# Designing an antibody Fv against a putative Se/S carrier protein

The target is the putative Se/S carrier protein-like domain-containing protein from Bacillota.

Target sequence: MAIKRELKAVITFSTTTFSLEAERLCKNAMLPGRLIPTPAIISAGCGMAWCTSPENTEDIIKMLQKENIPFQGITELMI

Starting Fv, numbered sequentially along each chain: VH: EVQLVESGGGLVQPGGSLRLSCAASGYTFTGYAMNWVRQAPGKGLEWMGWIYTRSGLTIYADSVKGRFTFSLDTSKSTAYLQMNSLRAEDTAVYYCARANYPFGIDYWGQGTLVTVSS VL: DIQMTQSPSSLSASVGDRVTITCKASQNINNFLAWYQQKPGKAPKALIYSASNLQSGVPYRFSGSGSGTDFTLTISSLQPEDFATYYCQQYGPVPYTFGQGTKVEIK

Predicted starting complex, target first:
């Protein structure tokens, strides 16, 4: 079992409801990534975030804007 | 030490254009949200949007969408604000401000004044 | 968009006073609220993130509390260097928004 961390972009949400809507839309659109529990270092508000590679964030954010899903921002983590 | 230095402000006529620069030093430039915030004389702070310094992905506030463009030159650790079709109400001090959400903004530049006047 | 309303708009206080500033969001922003200090002619300085966490180098006399829609910045014993304008900002969802500011003046 190899444990190698990679640089990931984590799209954060102010509520769990918005993160679940984002997951549904990303899966339906075959957009890359997965929903993760918000990592402890960034989980001041608790909840879920969408984890993807940094280069994939633009398409995801454009979809969230098109579908009027509120999102907070992007942070980077080695995961 | 983290430093953000804005430049490029000045006097411009209505309808004109101006490009502001935000030179960053003291940290790894990519991987943050660089925010632009303005403050009209004697007024409060207005968020204009941010640019993600890894990819150049932009989010704009409605008040500036279409007229203002954020961009980057990562080789110079610099963010840019291109302002077009300037109006008198765009007169303000313009700040760049670094954030890594959800930690909010931790460093602000000193600001650069843009005056839009006939 | 989420509106942020600060109270009071201004206040006068003496060195050593306890000062309380409130900030109300028009919608639930969880704990995604920041506080900034701005002196005349200067850039804002970060004080608090995530409602209650002190930014590095900020004196312990500053504290923040609240969640949801109601937030408070407290200065436990006002010092001469604390006379400034204070802004709250929500950063839950874009677009981010600032409160209108609270000016703290010497009495």

All structures and binding changes described here are computational predictions, not experimental observations.

## CDR-H2, CDR-H3 and CDR-L3

Design 1 combines VH L57I with VH Y101Q and is predicted to improve binding. In CDR-H2, L57 lies against target T57, E58 and I61, and isoleucine keeps the latter two contacts. In CDR-H3, Y101 rests on target G73 and hydrogen-bonds through its backbone to target T75, whereas glutamine only grazes that strand.

Elsewhere, VH W50 gains contact with target F71 and VH I59 with target Q65. VH F103 leaves target I42, and hydrogen bonds disappear between VH N100 and target T75 and between VL N30 and target S14. This mixed exchange does not clearly explain the gain, and neither substitution can be credited alone. Both are kept in the parent, the best design so far and the basis for the next.

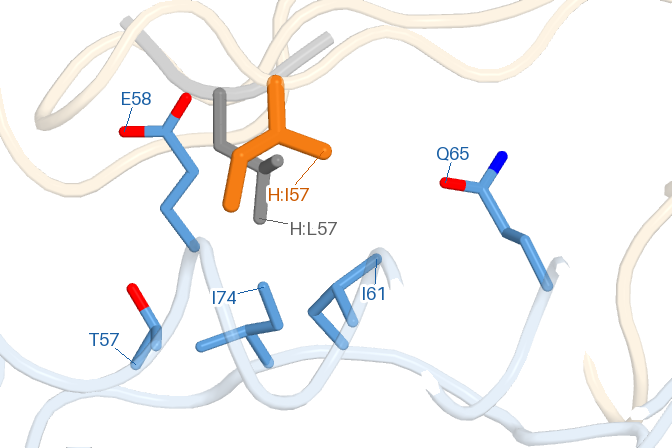
VH L57I near target T57, E58 and I61, with the old side chain gray, the new one orange and target residues blue. These views use one predicted model apiece and draw its polar contacts as dashes; only those that persist from model to model count as bonds in the text.

Design 2, VL Y91N, underperforms the parent in silico. Either residue at this CDR-L3 position makes a backbone hydrogen bond to target Q72. Nearby VL V94, however, loses both its packing and its backbone pairing with target F71, although VH F103 regains target I42. The tyrosine ring may help support the loop in a way that the smaller asparagine cannot. Y91 stays.

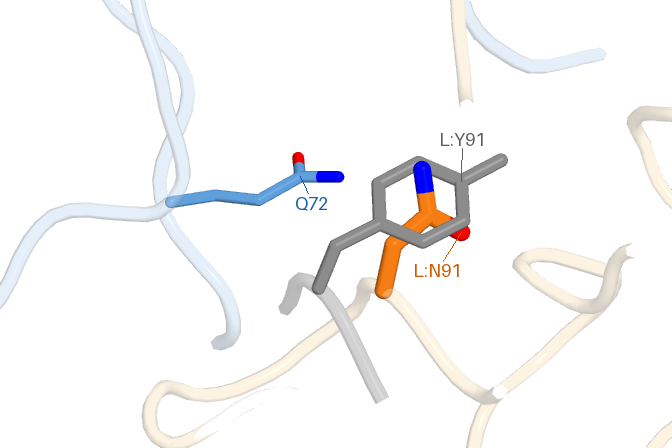
VL Y91N beside target Q72.

Design 3 pairs VH Y52M with VL Y96R, and predicted affinity decreases sharply. In the parent, VH Y52 sits against target I74 and E76 and hydrogen-bonds to the latter, while VL Y96 bonds to the backbone of target Q72. The variant cannot be placed reliably on the target, so its contacts are unknown. Removing two rigid, hydrogen-bonding rings is a plausible cause, but their shares cannot be separated. Both substitutions are dropped.

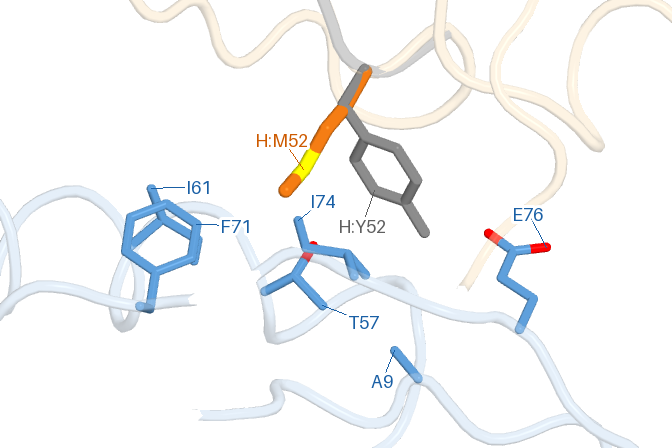
VH Y52M, overlaid on the parent's pose, with target residues including I74 and E76.

Design 4, VL G92L, is expected to reduce affinity. Glycine only brushes target F71 and Q72, while leucine settles against target S14 and Q72. The added packing does not explain the loss. Perhaps CDR-L3 relies on backbone angles that glycine adopts more easily. The parent is unchanged.

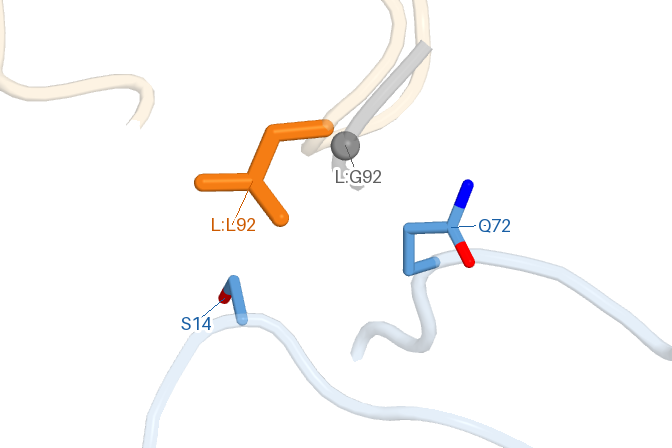
VL G92L with target S14 and Q72.

Design 5 carries VH Y52K and VL Y91R and is predicted to impair binding severely. The original tyrosines engage target I74 and E76 from VH and target Q72 from VL. Lysine could in principle pair with target E76, but no dependable binding arrangement emerges. Long, charged side chains may be poor replacements for the support of a ring at one or both sites. Neither is kept.

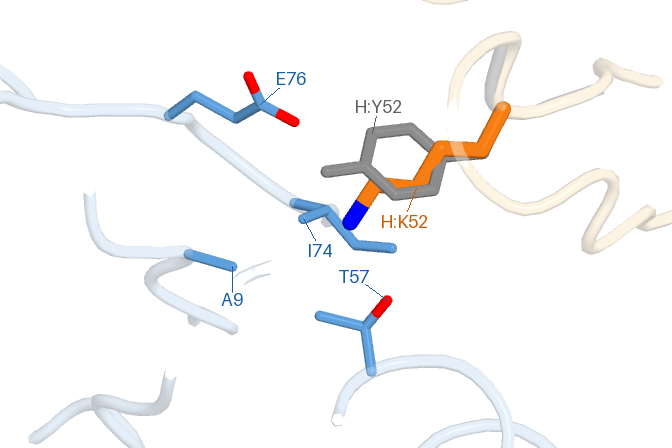
VH Y52K, overlaid on the parent's pose, near target A9, T57, I74 and E76.

With design 6, VH P102Q, predicted affinity increases. Proline contacts target I42, whereas glutamine lies against neighboring target I41. New packing also appears between VH N100 and target T75, VH Q101 and target Q72, and VL F32 and target S43. In exchange, VH I59 leaves target Q65, and VL Y91 and V94 lose their backbone hydrogen bonds to target Q72 and F71, respectively.

Proline restricts the backbone, so replacing it may let CDR-H3 fit the surface more closely. This design becomes the parent.

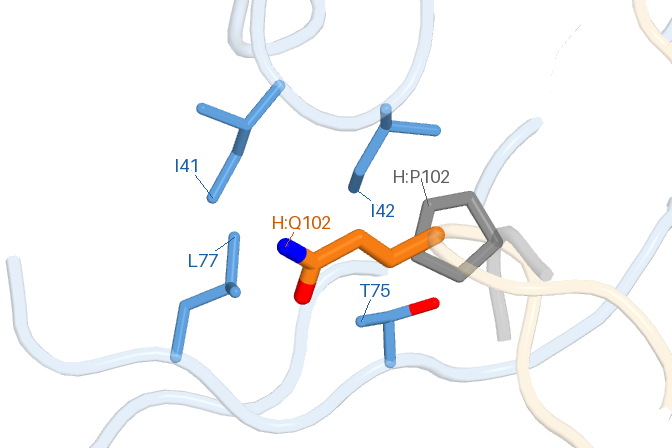
VH P102Q among target I41, I42, T75 and L77.

## VH positions facing the target strand

Design 7, VH A33E, leaves predicted affinity essentially unchanged. This CDR-H1 alanine has no persistent target contact, while glutamate forms a hydrogen bond to the backbone of target I74. The cost of stripping water from a charged group may offset that bond. The parent keeps alanine.

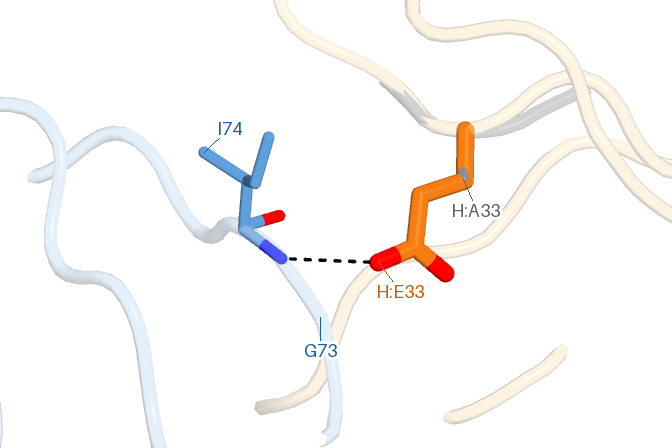
VH A33E next to target G73 and I74.

Design 8, VH W50N, is expected to enhance affinity. The CDR-H2 tryptophan rests against target F71, but asparagine makes no lasting target contact, and the Fv shifts on the surface. VH Y52 now hydrogen-bonds to the backbone of target I74 instead of to target E76. VH R54 trades packing on target P54 for target E76, and VH I57 trades target I61 for target T57.

The benefit is therefore probably indirect: removing a bulky ring may let the rest of the loop seat itself better. W50N joins the parent.

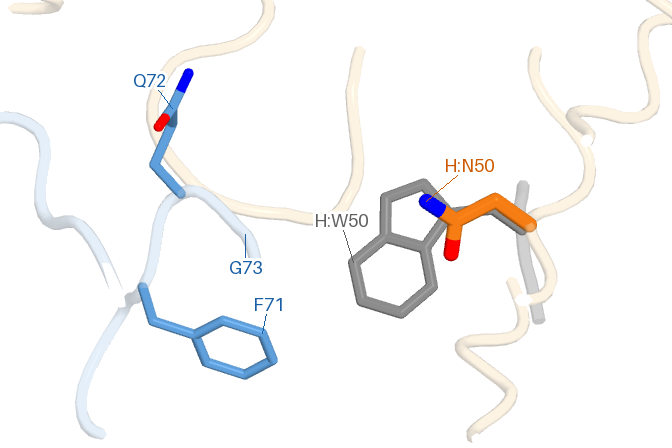
VH W50N with target F71, Q72 and G73.

## The CDR3 loops and their neighbors

Design 9 tries VL Y91N on this new parent and underperforms in silico by a wide margin. The parent again shows the backbone hydrogen bond from VL Y91 to target Q72, while the variant has no well-defined placement. Asparagine has the same backbone groups, so this result, like design 2, suggests a structural role for the ring. Tyrosine is retained.

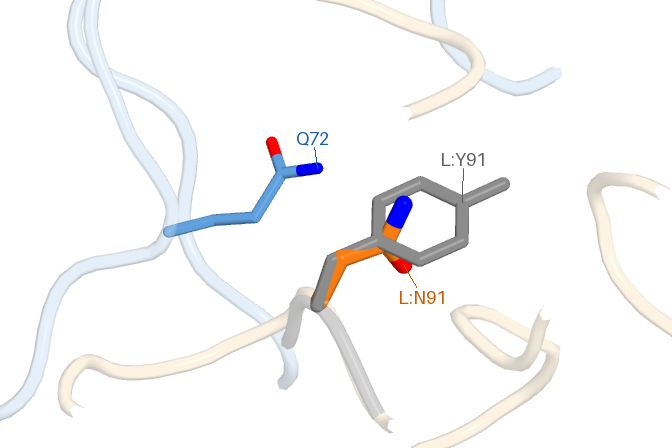
VL Y91N, overlaid on the parent's pose, beside target Q72.

Design 10, VH A99S, performs on a par with the parent in silico. Neither residue makes a consistent target contact from this CDR-H3 position, so the added hydroxyl appears tolerated but unused by the target. It is not carried forward.

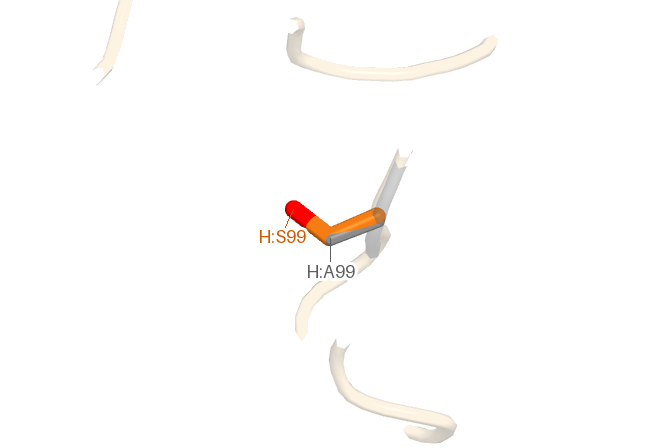
VH A99S, with no target residue close enough to show.

Design 11 revisits VH A33E, and predicted affinity again holds about level. This time glutamate, like alanine, finds no stable partner on the target, and VH Q101 loses a hydrogen bond to the backbone of target Q72. With no evident benefit in either background, A33E is set aside.

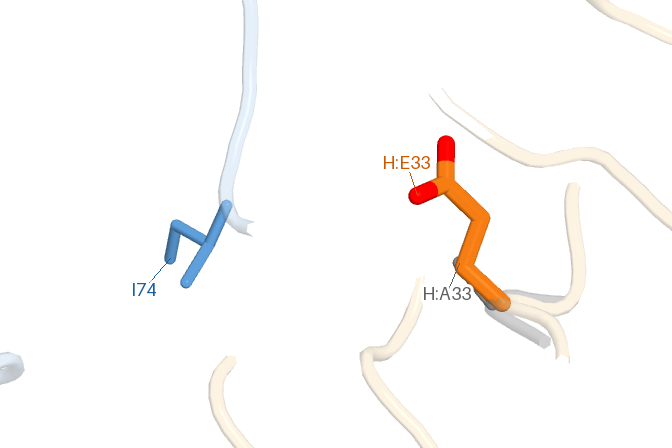
VH A33E near target I74.

Design 12 combines VL G92F and VL P93R and is expected to reduce affinity greatly. In the parent, G92 lightly touches target S14, F71 and Q72, and P93 lies against target P70. The variant's position is too uncertain to assign contacts. Replacing an adjacent glycine and proline with large residues may distort CDR-L3. That would fit design 4, although neither substitution is isolated here. Both are discarded.

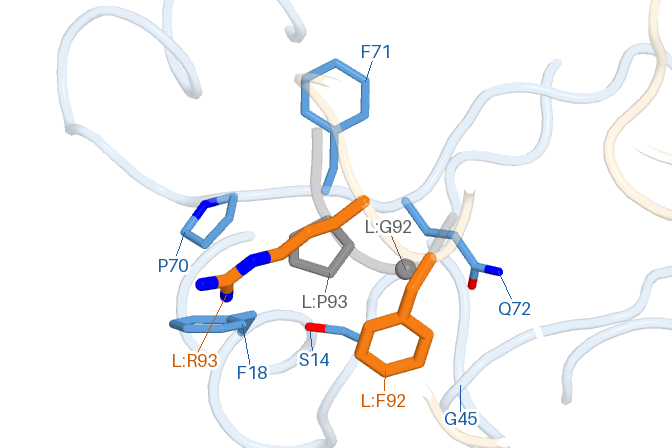
VL G92F and P93R with target residues including S14, P70, F71 and Q72.

## Small residues in the VH loops

Design 13, VH S55P, is predicted to impair binding. Serine just reaches target E76, while proline makes contact with target T57. Over in CDR-H3, VH Q101 loses its hydrogen bond to the backbone of target Q72. That bond also disappears without penalty in design 11, so proline's constraint on CDR-H2 may be the more important change. Serine stays.

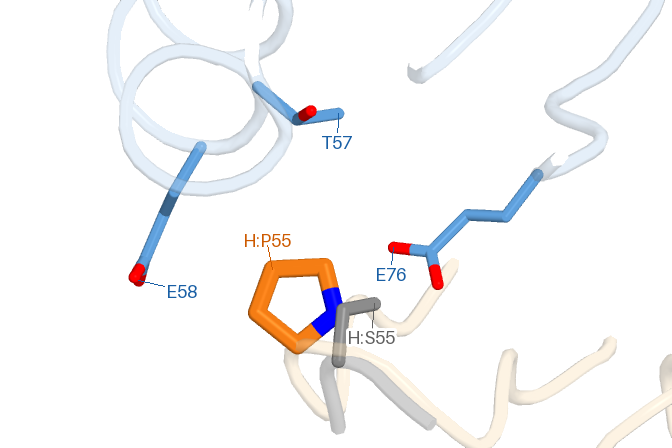
VH S55P near target T57, E58 and E76.

In design 14, VH A33E accompanies VH G104S, and predicted affinity decreases. Neither position holds a steady target contact before or after. Nevertheless the Fv shifts, and VH Q101 loses its packing and both hydrogen bonds with target Q72. Since A33E alone is about neutral, suspicion falls on G104S or the combination. The parent stands.

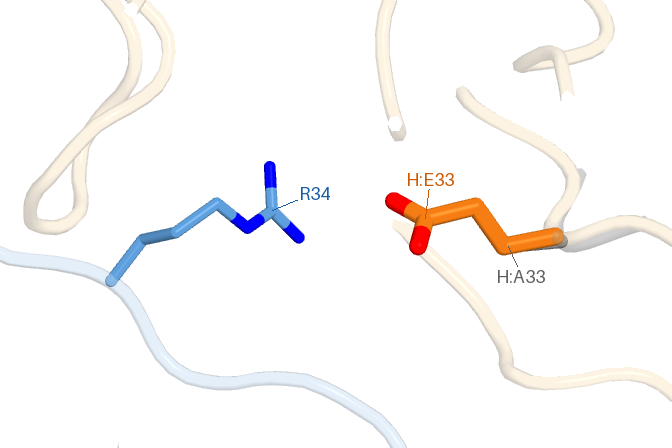
VH A33E near target R34, with the parent overlaid on the variant's pose.

Design 15, VH G104S alone, strongly underperforms in silico. Again neither glycine nor serine engages the target consistently, yet the Fv adopts a different pose. Together with design 14, this suggests that glycine permits a CDR-H3 shape or a tight fit that serine disturbs. The contacts do not explain why the penalty is milder alongside A33E. Glycine is kept.

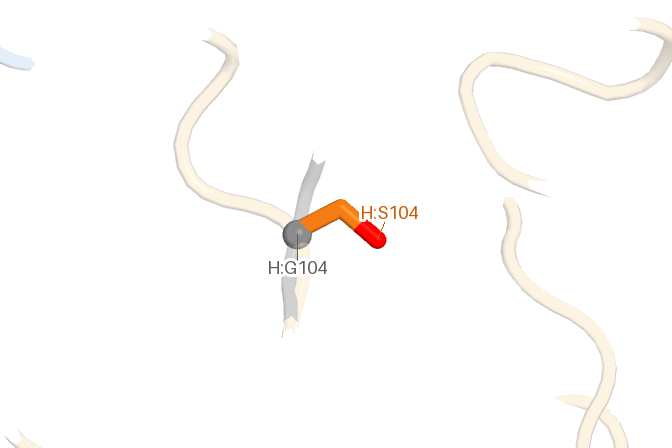
VH G104S, with the parent overlaid on the variant's pose and no target residue close enough to show.

## The interface as a whole

The best design overall is design 8, which carries VH W50N, L57I, Y101Q and P102Q with an unchanged VL. It far outperforms the starting Fv in silico, and its interface is predicted with confidence.

Final Fv: VH: EVQLVESGGGLVQPGGSLRLSCAASGYTFTGYAMNWVRQAPGKGLEWMGNIYTRSGITIYADSVKGRFTFSLDTSKSTAYLQMNSLRAEDTAVYYCARANQQFGIDYWGQGTLVTVSS VL: DIQMTQSPSSLSASVGDRVTITCKASQNINNFLAWYQQKPGKAPKALIYSASNLQSGVPYRFSGSGSGTDFTLTISSLQPEDFATYYCQQYGPVPYTFGQGTKVEIK

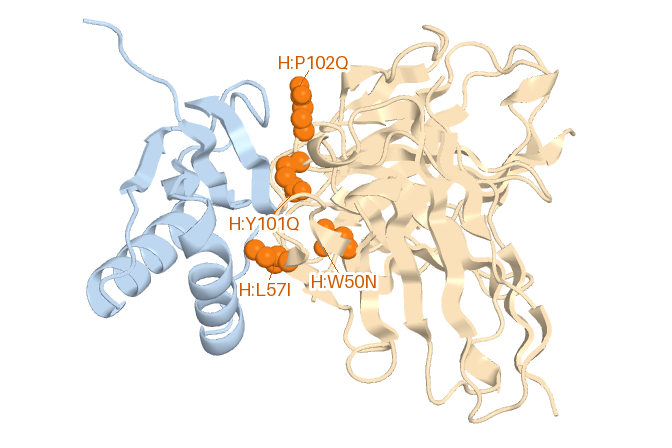
The final complex, with the target pale blue, the binder pale orange and side chains that differ from the start as orange spheres.

The predictions favor a binder that follows target residues F71 to E76 with both hydrogen bonds and packing. Target Q72 is the hub, bonding to VH Q101, VL Y96 and the backbone of VL Y91. Target F71 suits branched hydrophobic partners, VH I59 and VL V94, and the latter also pairs with its backbone. A tyrosine at VH 52 supplies packing and a hydrogen bond at target I74, while a positive arginine at VH 54 forms a salt bridge with target E76.

Around this core, the favored design places aliphatic VH I57 against target T57, E58 and I74. Polar VH Q102 lies along target I41 and I42 and bonds to the backbone of the former. Aromatic VL F32 covers target S14, S43 and Q72, and VL N28 and N30 meet target T15 and S14.

The predictions also favor residues that seem to help the loops fit: asparagine over tryptophan at VH 50, tyrosine at VL 91, and glycine at VL 92 and VH 104. They argue against proline at VH 55 or 102, and against the paired substitutions that bring arginine into CDR-L3 while replacing VH Y52 or VL G92. An extra contact alone is no reason to keep a substitution, since the modelled fit appears to depend as much on loop shape as on the residues that touch the target.